# Design review: a minibinder for a RimI-like enzyme

The target is the ribosomal protein S18 acetylase RimI-like enzyme from Kribbella steppae, or possibly one domain of it.

Target sequence: MRIDHTGPVAAAKVPADIVVRRGAFDDASRRAAHGVLIASFRGQFGFVPRPHEVWIEEREARATFDWSQLTVLEVNRRAVAIRACSDEYVETENCGYIDMLGVVERFRGRGLATFLLHDAFALDAAAGRTGTIVHVDTNTPTHALRLYHSAGMTTSTAPRRTLPVT

Starting binder sequence: QYYKDLSRIDLLTPDGKEHRYPEIQGLTEDEVYNQIRKHHGDKVLEARLFDRKGRELDFEFDPERLKQ

Backbone model:
Amino acid sequence: MRIDHTGPVAAAKVPADIVVRRGAFDDASRRAAHGVLIASFRGQFGFVPRPHEVWIEEREARATFDWSQLTVLEVNRRAVAIRACSDEYVETENCGYIDMLGVVERFRGRGLATFLLHDAFALDAAAGRTGTIVHVDTNTPTHALRLYHSAGMTTSTAPRRTLPVT
Amino acid sequence: QYYKDLSRIDLLTPDGKEHRYPEIQGLTEDEVYNQIRKHHGDKVLEARLFDRKGRELDFEFDPERLKQ
């Protein structure tokens, strides 16, 4: 899904009692981010937790990822949500890409994912991107599709080869 | 066998439904079977693995691997 940034995008309003941690520049911040990732995606098909060092190596092996693009939300000094963005679509689309968006189950329904989406849109527009992309498919949960639609995103994805007719 | 470029798993279940699981991390072959078994049991007719560009990976699904 994609949203176009045709003009200035206002900074997203930080939810009450939330601290925004932009970037993961030391081992402690990366361990906190990794912990939130595991807690947010536990039980999801195809998610298998890796040792911390392996996760670090996998993130750093991605040429379009930088630790400055990893954002964590905290409540009472506890990490509860994560967003990872990348430059995967910068060269082809001039768009930011949301690679990962997760909220720890106990903290869902508090507008954290909505904030992380609008925060990414504002950052991408400020960086001169013409849009923001998130990947979706036929098995994407209805609540995630609803979240993306409510944020103004549509089903226009990055260019791909034509798929067979269903 | 480790599928480092794995990004998507598509499953066909006996009811004729196709299940597409995107944004999959790199997994070993054993981990692929473990994930399928955990979420679908032995109720899978086909499984296909794809990379981020949608190219099919060299994986031959064996339904007997879903049985204990």

All structures and binding effects here are computed rather than measured.

Mutant 1. With the binder mutations Pro14Tyr and Gln25Tyr, binding is expected to fall far below that of the starting design, which remains the running best. Loop residue Pro14 has no steady contact, but Gln25 rests against target Val48 and hydrogen-bonds to its backbone. The mutant has no reliable pose, perhaps because tyrosine cannot reproduce that bond.

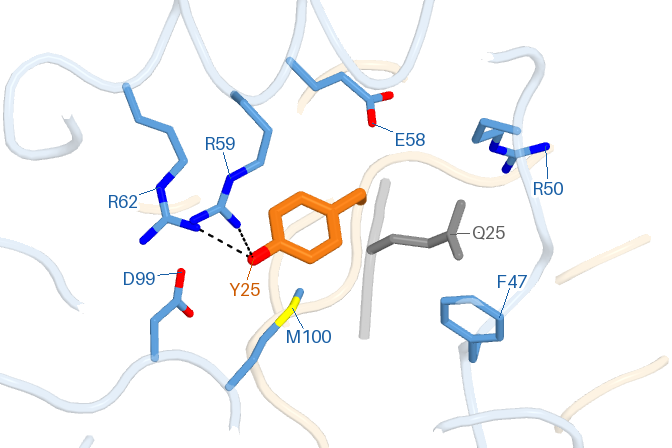
Gln25Tyr near target Phe47, Arg50 and Glu58, with the old side chain gray, the new one orange and target residues blue. The close-ups each come from a single predicted structure, whose polar contacts are dashed; the text follows the consensus of the predictions, so the two can differ.

Mutant 2. For Glu23Pro with Glu31Arg, the predicted verdict is strongly unfavorable. The binder's Glu23 only grazes target His135, while Glu31, in the first helix, forms a salt bridge with target Arg50. Arginine would turn that attraction into repulsion, and proline may distort the loop. No dependable pose emerges.

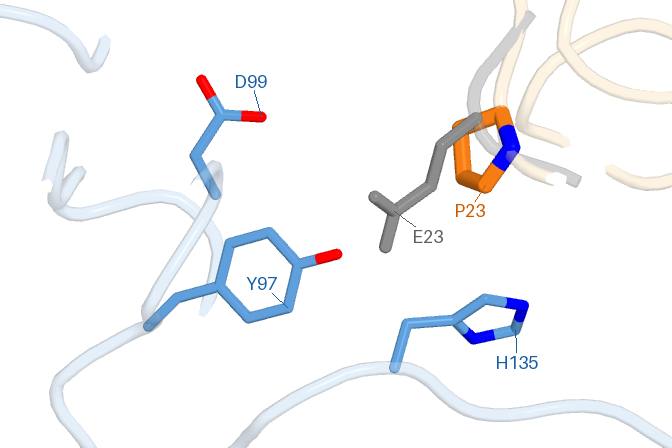
Glu23Pro, overlaid on the earlier pose, with target Tyr97, Asp99 and His135.

Mutant 3. The sequence containing Arg20Leu and Ile24Leu is predicted to bind much more loosely. The binder's Arg20, on the second strand, brushes target Thr138 and Asn139, and its loop residue Ile24 lies against target Phe45 and Gly46. Leucine keeps position 24 hydrophobic, so branching may matter there, but the mutant cannot be placed with confidence and either change could be responsible.

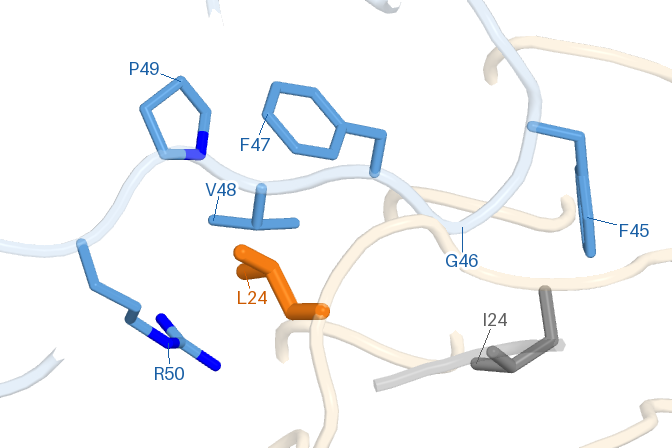
Ile24Leu, overlaid on the earlier pose, with target Phe45, Gly46 and Val48.

Mutant 4. My guess from the modelling is that Glu31Ala with Gln35Tyr greatly weakens binding. Alanine cannot form the salt bridge to target Arg50. The binder's helical Gln35 fits against target Phe45, Gly46 and Val48 and hydrogen-bonds to the Gly46 backbone, a role that probably suits a slim amide better than a ring. The pose becomes uncertain.

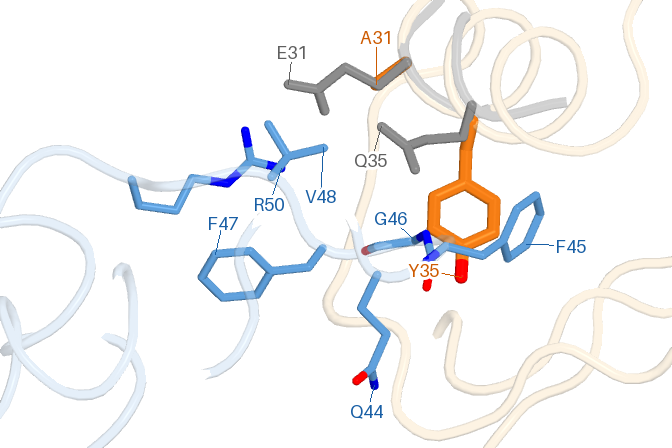
Gln35Tyr and Glu31Ala, overlaid on the earlier pose, with target Phe45, Gly46, Val48 and Arg50.

Mutant 5. The bottom line on Leu27Glu with His39Asn is far poorer predicted binding. The binder's loop residue Leu27 covers target Val48, and its helical His39 leans on target Phe45. Putting a charge beside one hydrophobic group and removing a ring from the other plausibly explains why no credible pose remains.

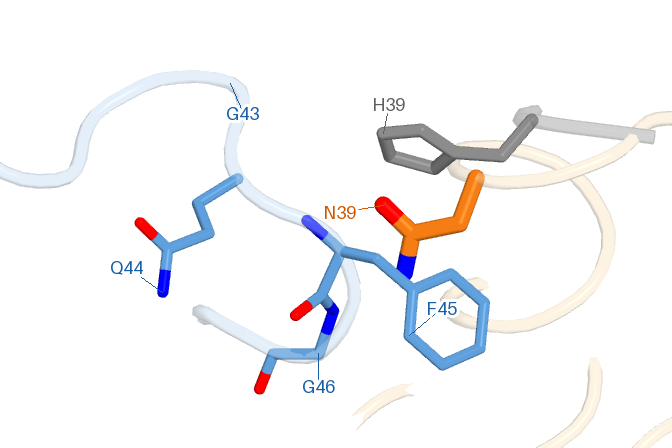
His39Asn, overlaid on the earlier pose, with target Gln44, Phe45 and Gly46.

Mutant 6. Once Gln35Met and Ile36Met are introduced, binding is expected to drop sharply. Both sit in the binder's first helix and touch target Phe45. Methionine is hydrophobic, but it cannot replace the hydrogen bond from Gln35 to target Gly46, and it is more flexible than isoleucine. Either could account for the lack of a settled pose.

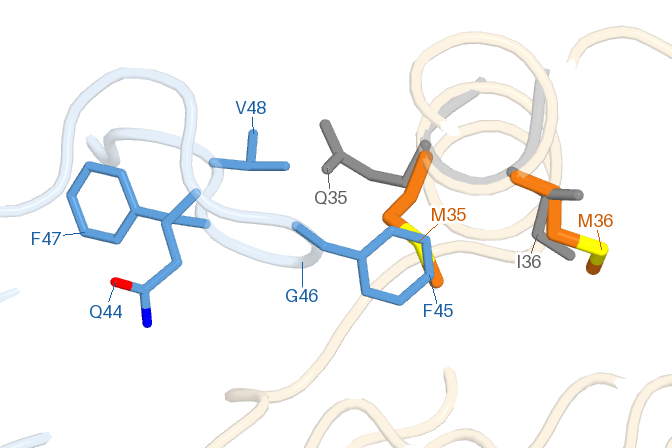
Gln35Met and Ile36Met, overlaid on the earlier pose, with target Phe45, Gly46 and Val48.

Mutant 7. Looking at Glu23Asp with Gln25Leu, the computed verdict is unfavorable. The binder shifts, and the shorter Asp23 loses the faint contact with target His135. Leu25 neither bonds to nor rests on target Val48, and merely skims target Arg50. As in mutant 1, this suggests that the glutamine amide helps anchor the loop.

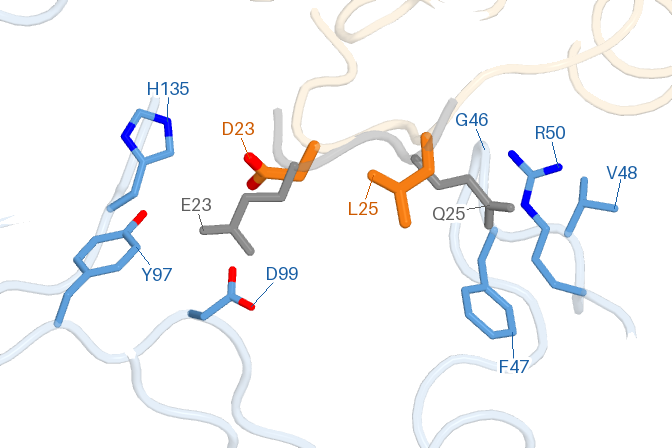
Gln25Leu and Glu23Asp with target Val48, Arg50 and His135.

Mutant 8. The sequence carrying Leu11Ala and Leu27Val is modelled as binding far more weakly. Leu11, on the binder's first strand, touches target Phe45, and Leu27 touches target Val48. Both replacements are nonpolar but shorter, so they may fail to reach their partners. The model finds no trustworthy pose.

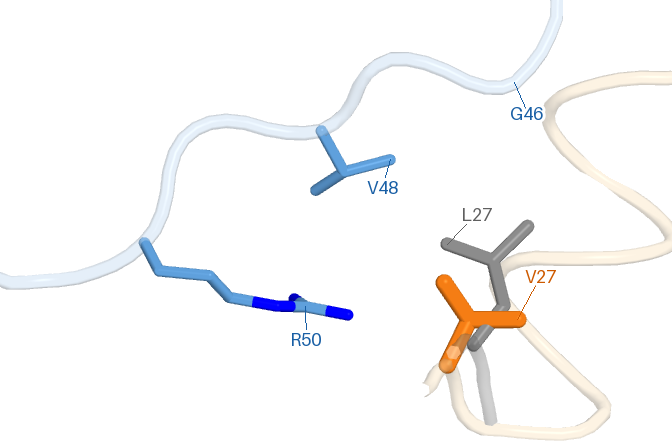
Leu27Val, overlaid on the earlier pose, with target Gly46, Val48 and Arg50.

Mutant 9. The modelling suggests that Ser7Asn with Gly26Pro strengthens binding, and this mutant becomes the running best. Binder position 7, on the first strand, makes no steady contact before or after. Pro26 keeps the backbone hydrogen bond that glycine makes to target Arg50. The pose shifts, bringing binder Tyr21 against target Asn139 and binder His39 against target Gln44. Proline may stiffen the loop in a useful shape, though its effect is not isolated.

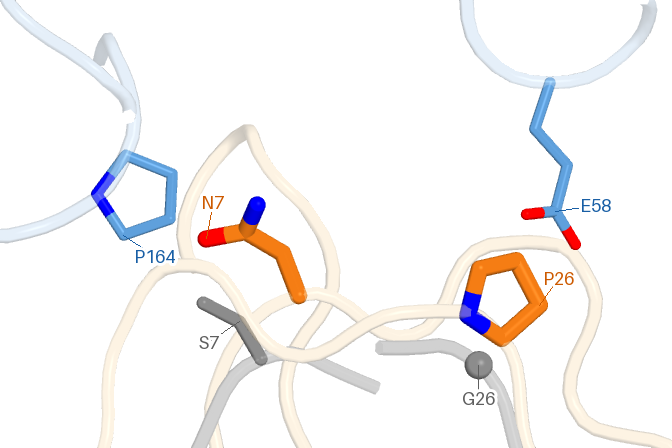
Gly26Pro and Ser7Asn with target Glu58 and Pro164.

Mutant 10. Adding Leu27Glu and Arg52Asn to the new running best gives much poorer predicted binding, with no convincing pose. Glutamate again replaces the leucine that covers target Val48. The binder's loop residue Arg52 forms a salt bridge with target Glu88 while lying near the like-charged target Arg62. Asparagine would ease that repulsion but give up the bridge.

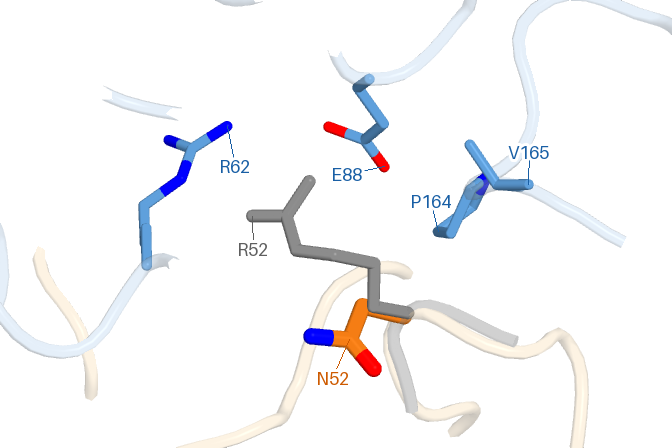
Arg52Asn, overlaid on the earlier pose, with target Arg62 and Glu88.

Mutant 11. With Glu18Asp and Ile24Val, binding is expected to decrease relative to the running best. On the binder's second strand, Asp18 loses a marginal contact with target Thr138, while Val24 still meets target Phe45 and Gly46. The pose moves, and binder Gln25 gains contact with target Phe47. However, binder Arg20 loses its backbone hydrogen bond to target Thr138, and the Tyr21 and His39 contacts gained in mutant 9 disappear. These indirect losses probably outweigh the gain.

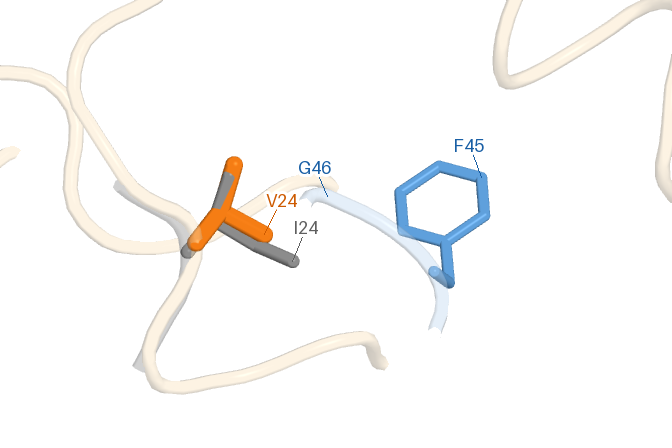
Ile24Val, with the old binder overlaid on the new pose, beside target Phe45 and Gly46.

Mutant 12. For Leu11Thr with Glu23Pro, the computed verdict is heavily unfavorable. In the running best, binder Glu23 rests on and hydrogen-bonds to target Tyr97, despite lying near the like-charged target Glu88. Proline cannot offer that side-chain bond, and threonine, like alanine earlier, gives target Phe45 less hydrophobic surface. The mutant has no well-defined pose.

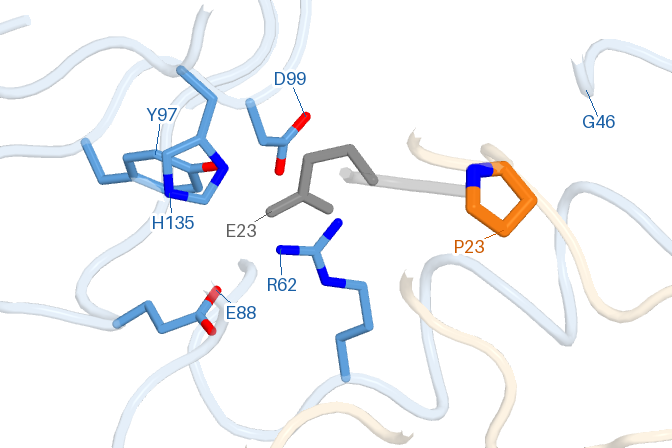
Glu23Pro, overlaid on the earlier pose, with target Glu88, Tyr97 and Asp99.

Mutant 13. The sequence containing Asn7Asp and Glu31Pro is predicted to bind much less tightly and cannot be reliably placed. Binder Asn7 has no steady contact to lose. Proline at 31 may disturb the helix and, like arginine and alanine before it, cannot pair with target Arg50, making it the likelier cause.

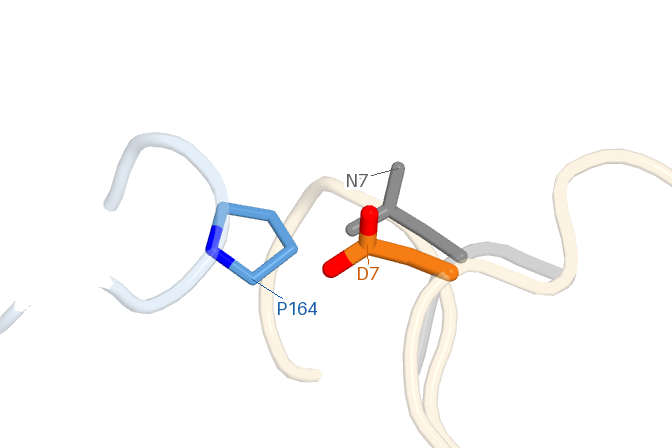
Asn7Asp, overlaid on the earlier pose, with target Pro164.

Mutant 14. My reading of the prediction is that His19Thr with Leu27Trp severely weakens binding, leaving the pose unresolved. His19, on the binder's second strand, only lightly touches target Thr138 and Asn139. Tryptophan may be too bulky against target Val48. Taken with glutamate and valine, it suggests that position 27 needs leucine's size as well as its hydrophobicity.

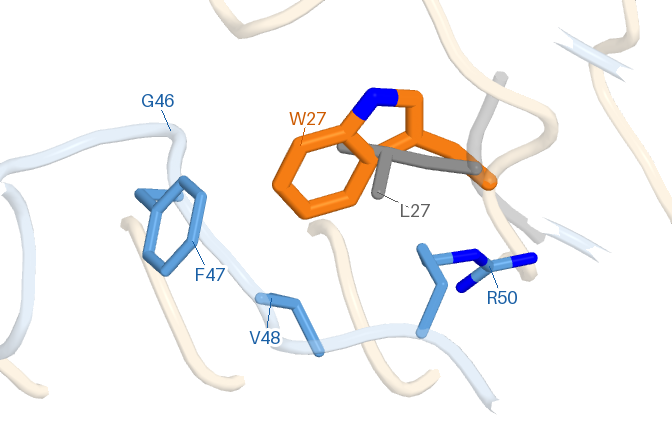
Leu27Trp with target Gly46, Phe47, Val48 and Arg50.

Mutant 15. The bottom line on Lys17Arg with Gln35Asp is a large predicted loss of binding, without a dependable pose. Binder Lys17, on the second strand, has no lasting contact. Aspartate is shorter than glutamine, lacks its hydrogen-bond donor and puts a charge beside target Phe45 and Val48. All three replacements at 35 lack the amide that bonds to target Gly46, a plausible shared cause.

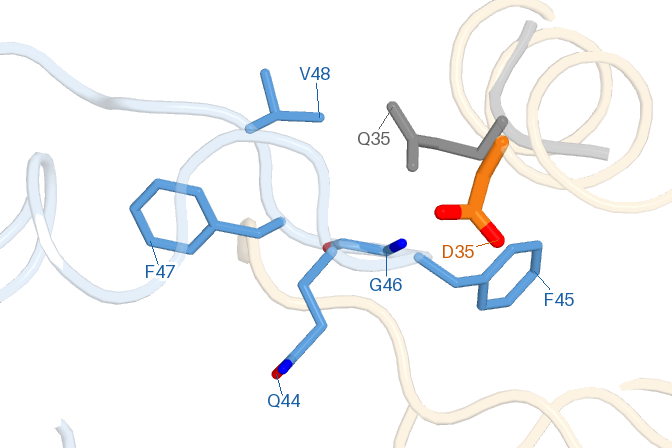
Gln35Asp, overlaid on the earlier pose, with target Phe45, Gly46 and Val48.

Mutant 16. Once Arg8Phe and Gln25Tyr are made, binding is expected to fall well below the running best. Arg8, on the binder's first strand, has no steady partner on the target. Tyr25 again appears in a mutant with no reliable pose, which strengthens the inference that glutamine's bond to the target Val48 backbone matters.

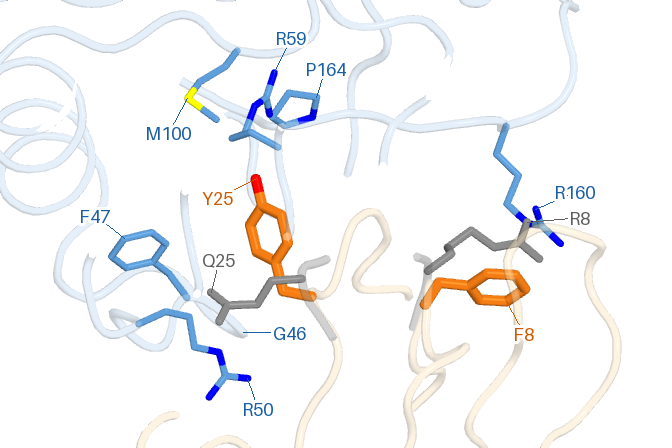
Gln25Tyr and Arg8Phe with target Phe47, Arg50 and Arg160.

Mutant 17. Looking at Thr13Leu with Pro22His, the predicted verdict is strongly favorable, and this mutant becomes the running best. Binder position 13, on the first strand, makes no steady contact either way. On the second strand, Pro22 simply rests on target Asp137, whereas His22 lies against target His135 and makes a backbone hydrogen bond to Asp137. Binder His19 and Tyr21 now meet target Thr138, and binder Arg20 pairs with it backbone to backbone, although binder Ile24 loses contact with target Gly46. Replacing proline frees a backbone NH, which may let the strand lie along the target, but a contribution from Leu13 cannot be excluded.

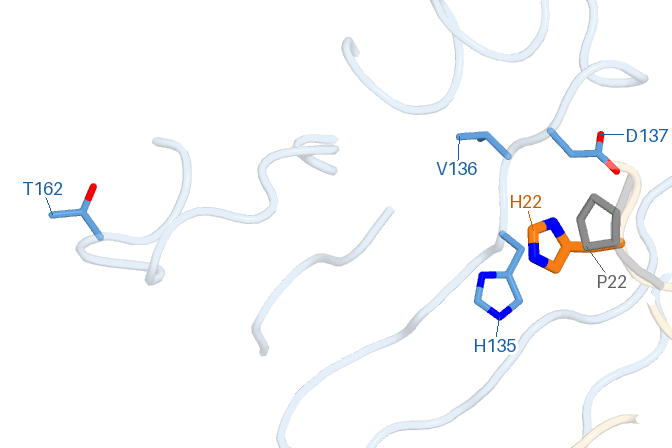
Pro22His with target His135, Val136 and Asp137.

The best design overall is mutant 17, which carries Ser7Asn, Thr13Leu, Pro22His and Gly26Pro. Its interface is modelled with confidence, and it is predicted to bind far better than the start.

Final binder sequence: QYYKDLNRIDLLLPDGKEHRYHEIQPLTEDEVYNQIRKHHGDKVLEARLFDRKGRELDFEFDPERLKQ

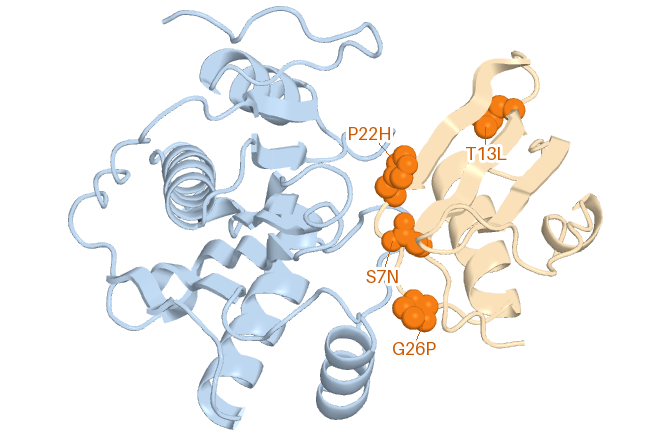
The final complex, with the target pale blue, the binder pale orange and side chains that differ from the start as orange spheres.

The predictions favor a binder that surrounds target Phe45 with hydrophobic and ring-bearing side chains, here Ile9, Leu11, Tyr21, Ile24, Ile36, His39 and His40, and covers target Val48 with Leu27. They favor glutamines at binder positions 25 and 35, bonding to the backbone of target Val48 and Gly46. For charge, they favor an acid at binder 31 facing target Arg50, a base at 52 facing target Glu88, and glutamate at 23, which in the final design reaches target Tyr97 and Arg62. The favored backbone has proline at binder 26, beside target Arg50 and Glu58, and a second strand with histidine at 22 that hydrogen-bonds to target Asp137 and Thr138.

The predictions argue against shortening the side chains around target Phe45, resizing or charging binder Leu27, replacing either glutamine, removing the salt bridges, or placing proline at binder 23 or 31. Every mutant carries two mutations, so each single-position preference remains an inference.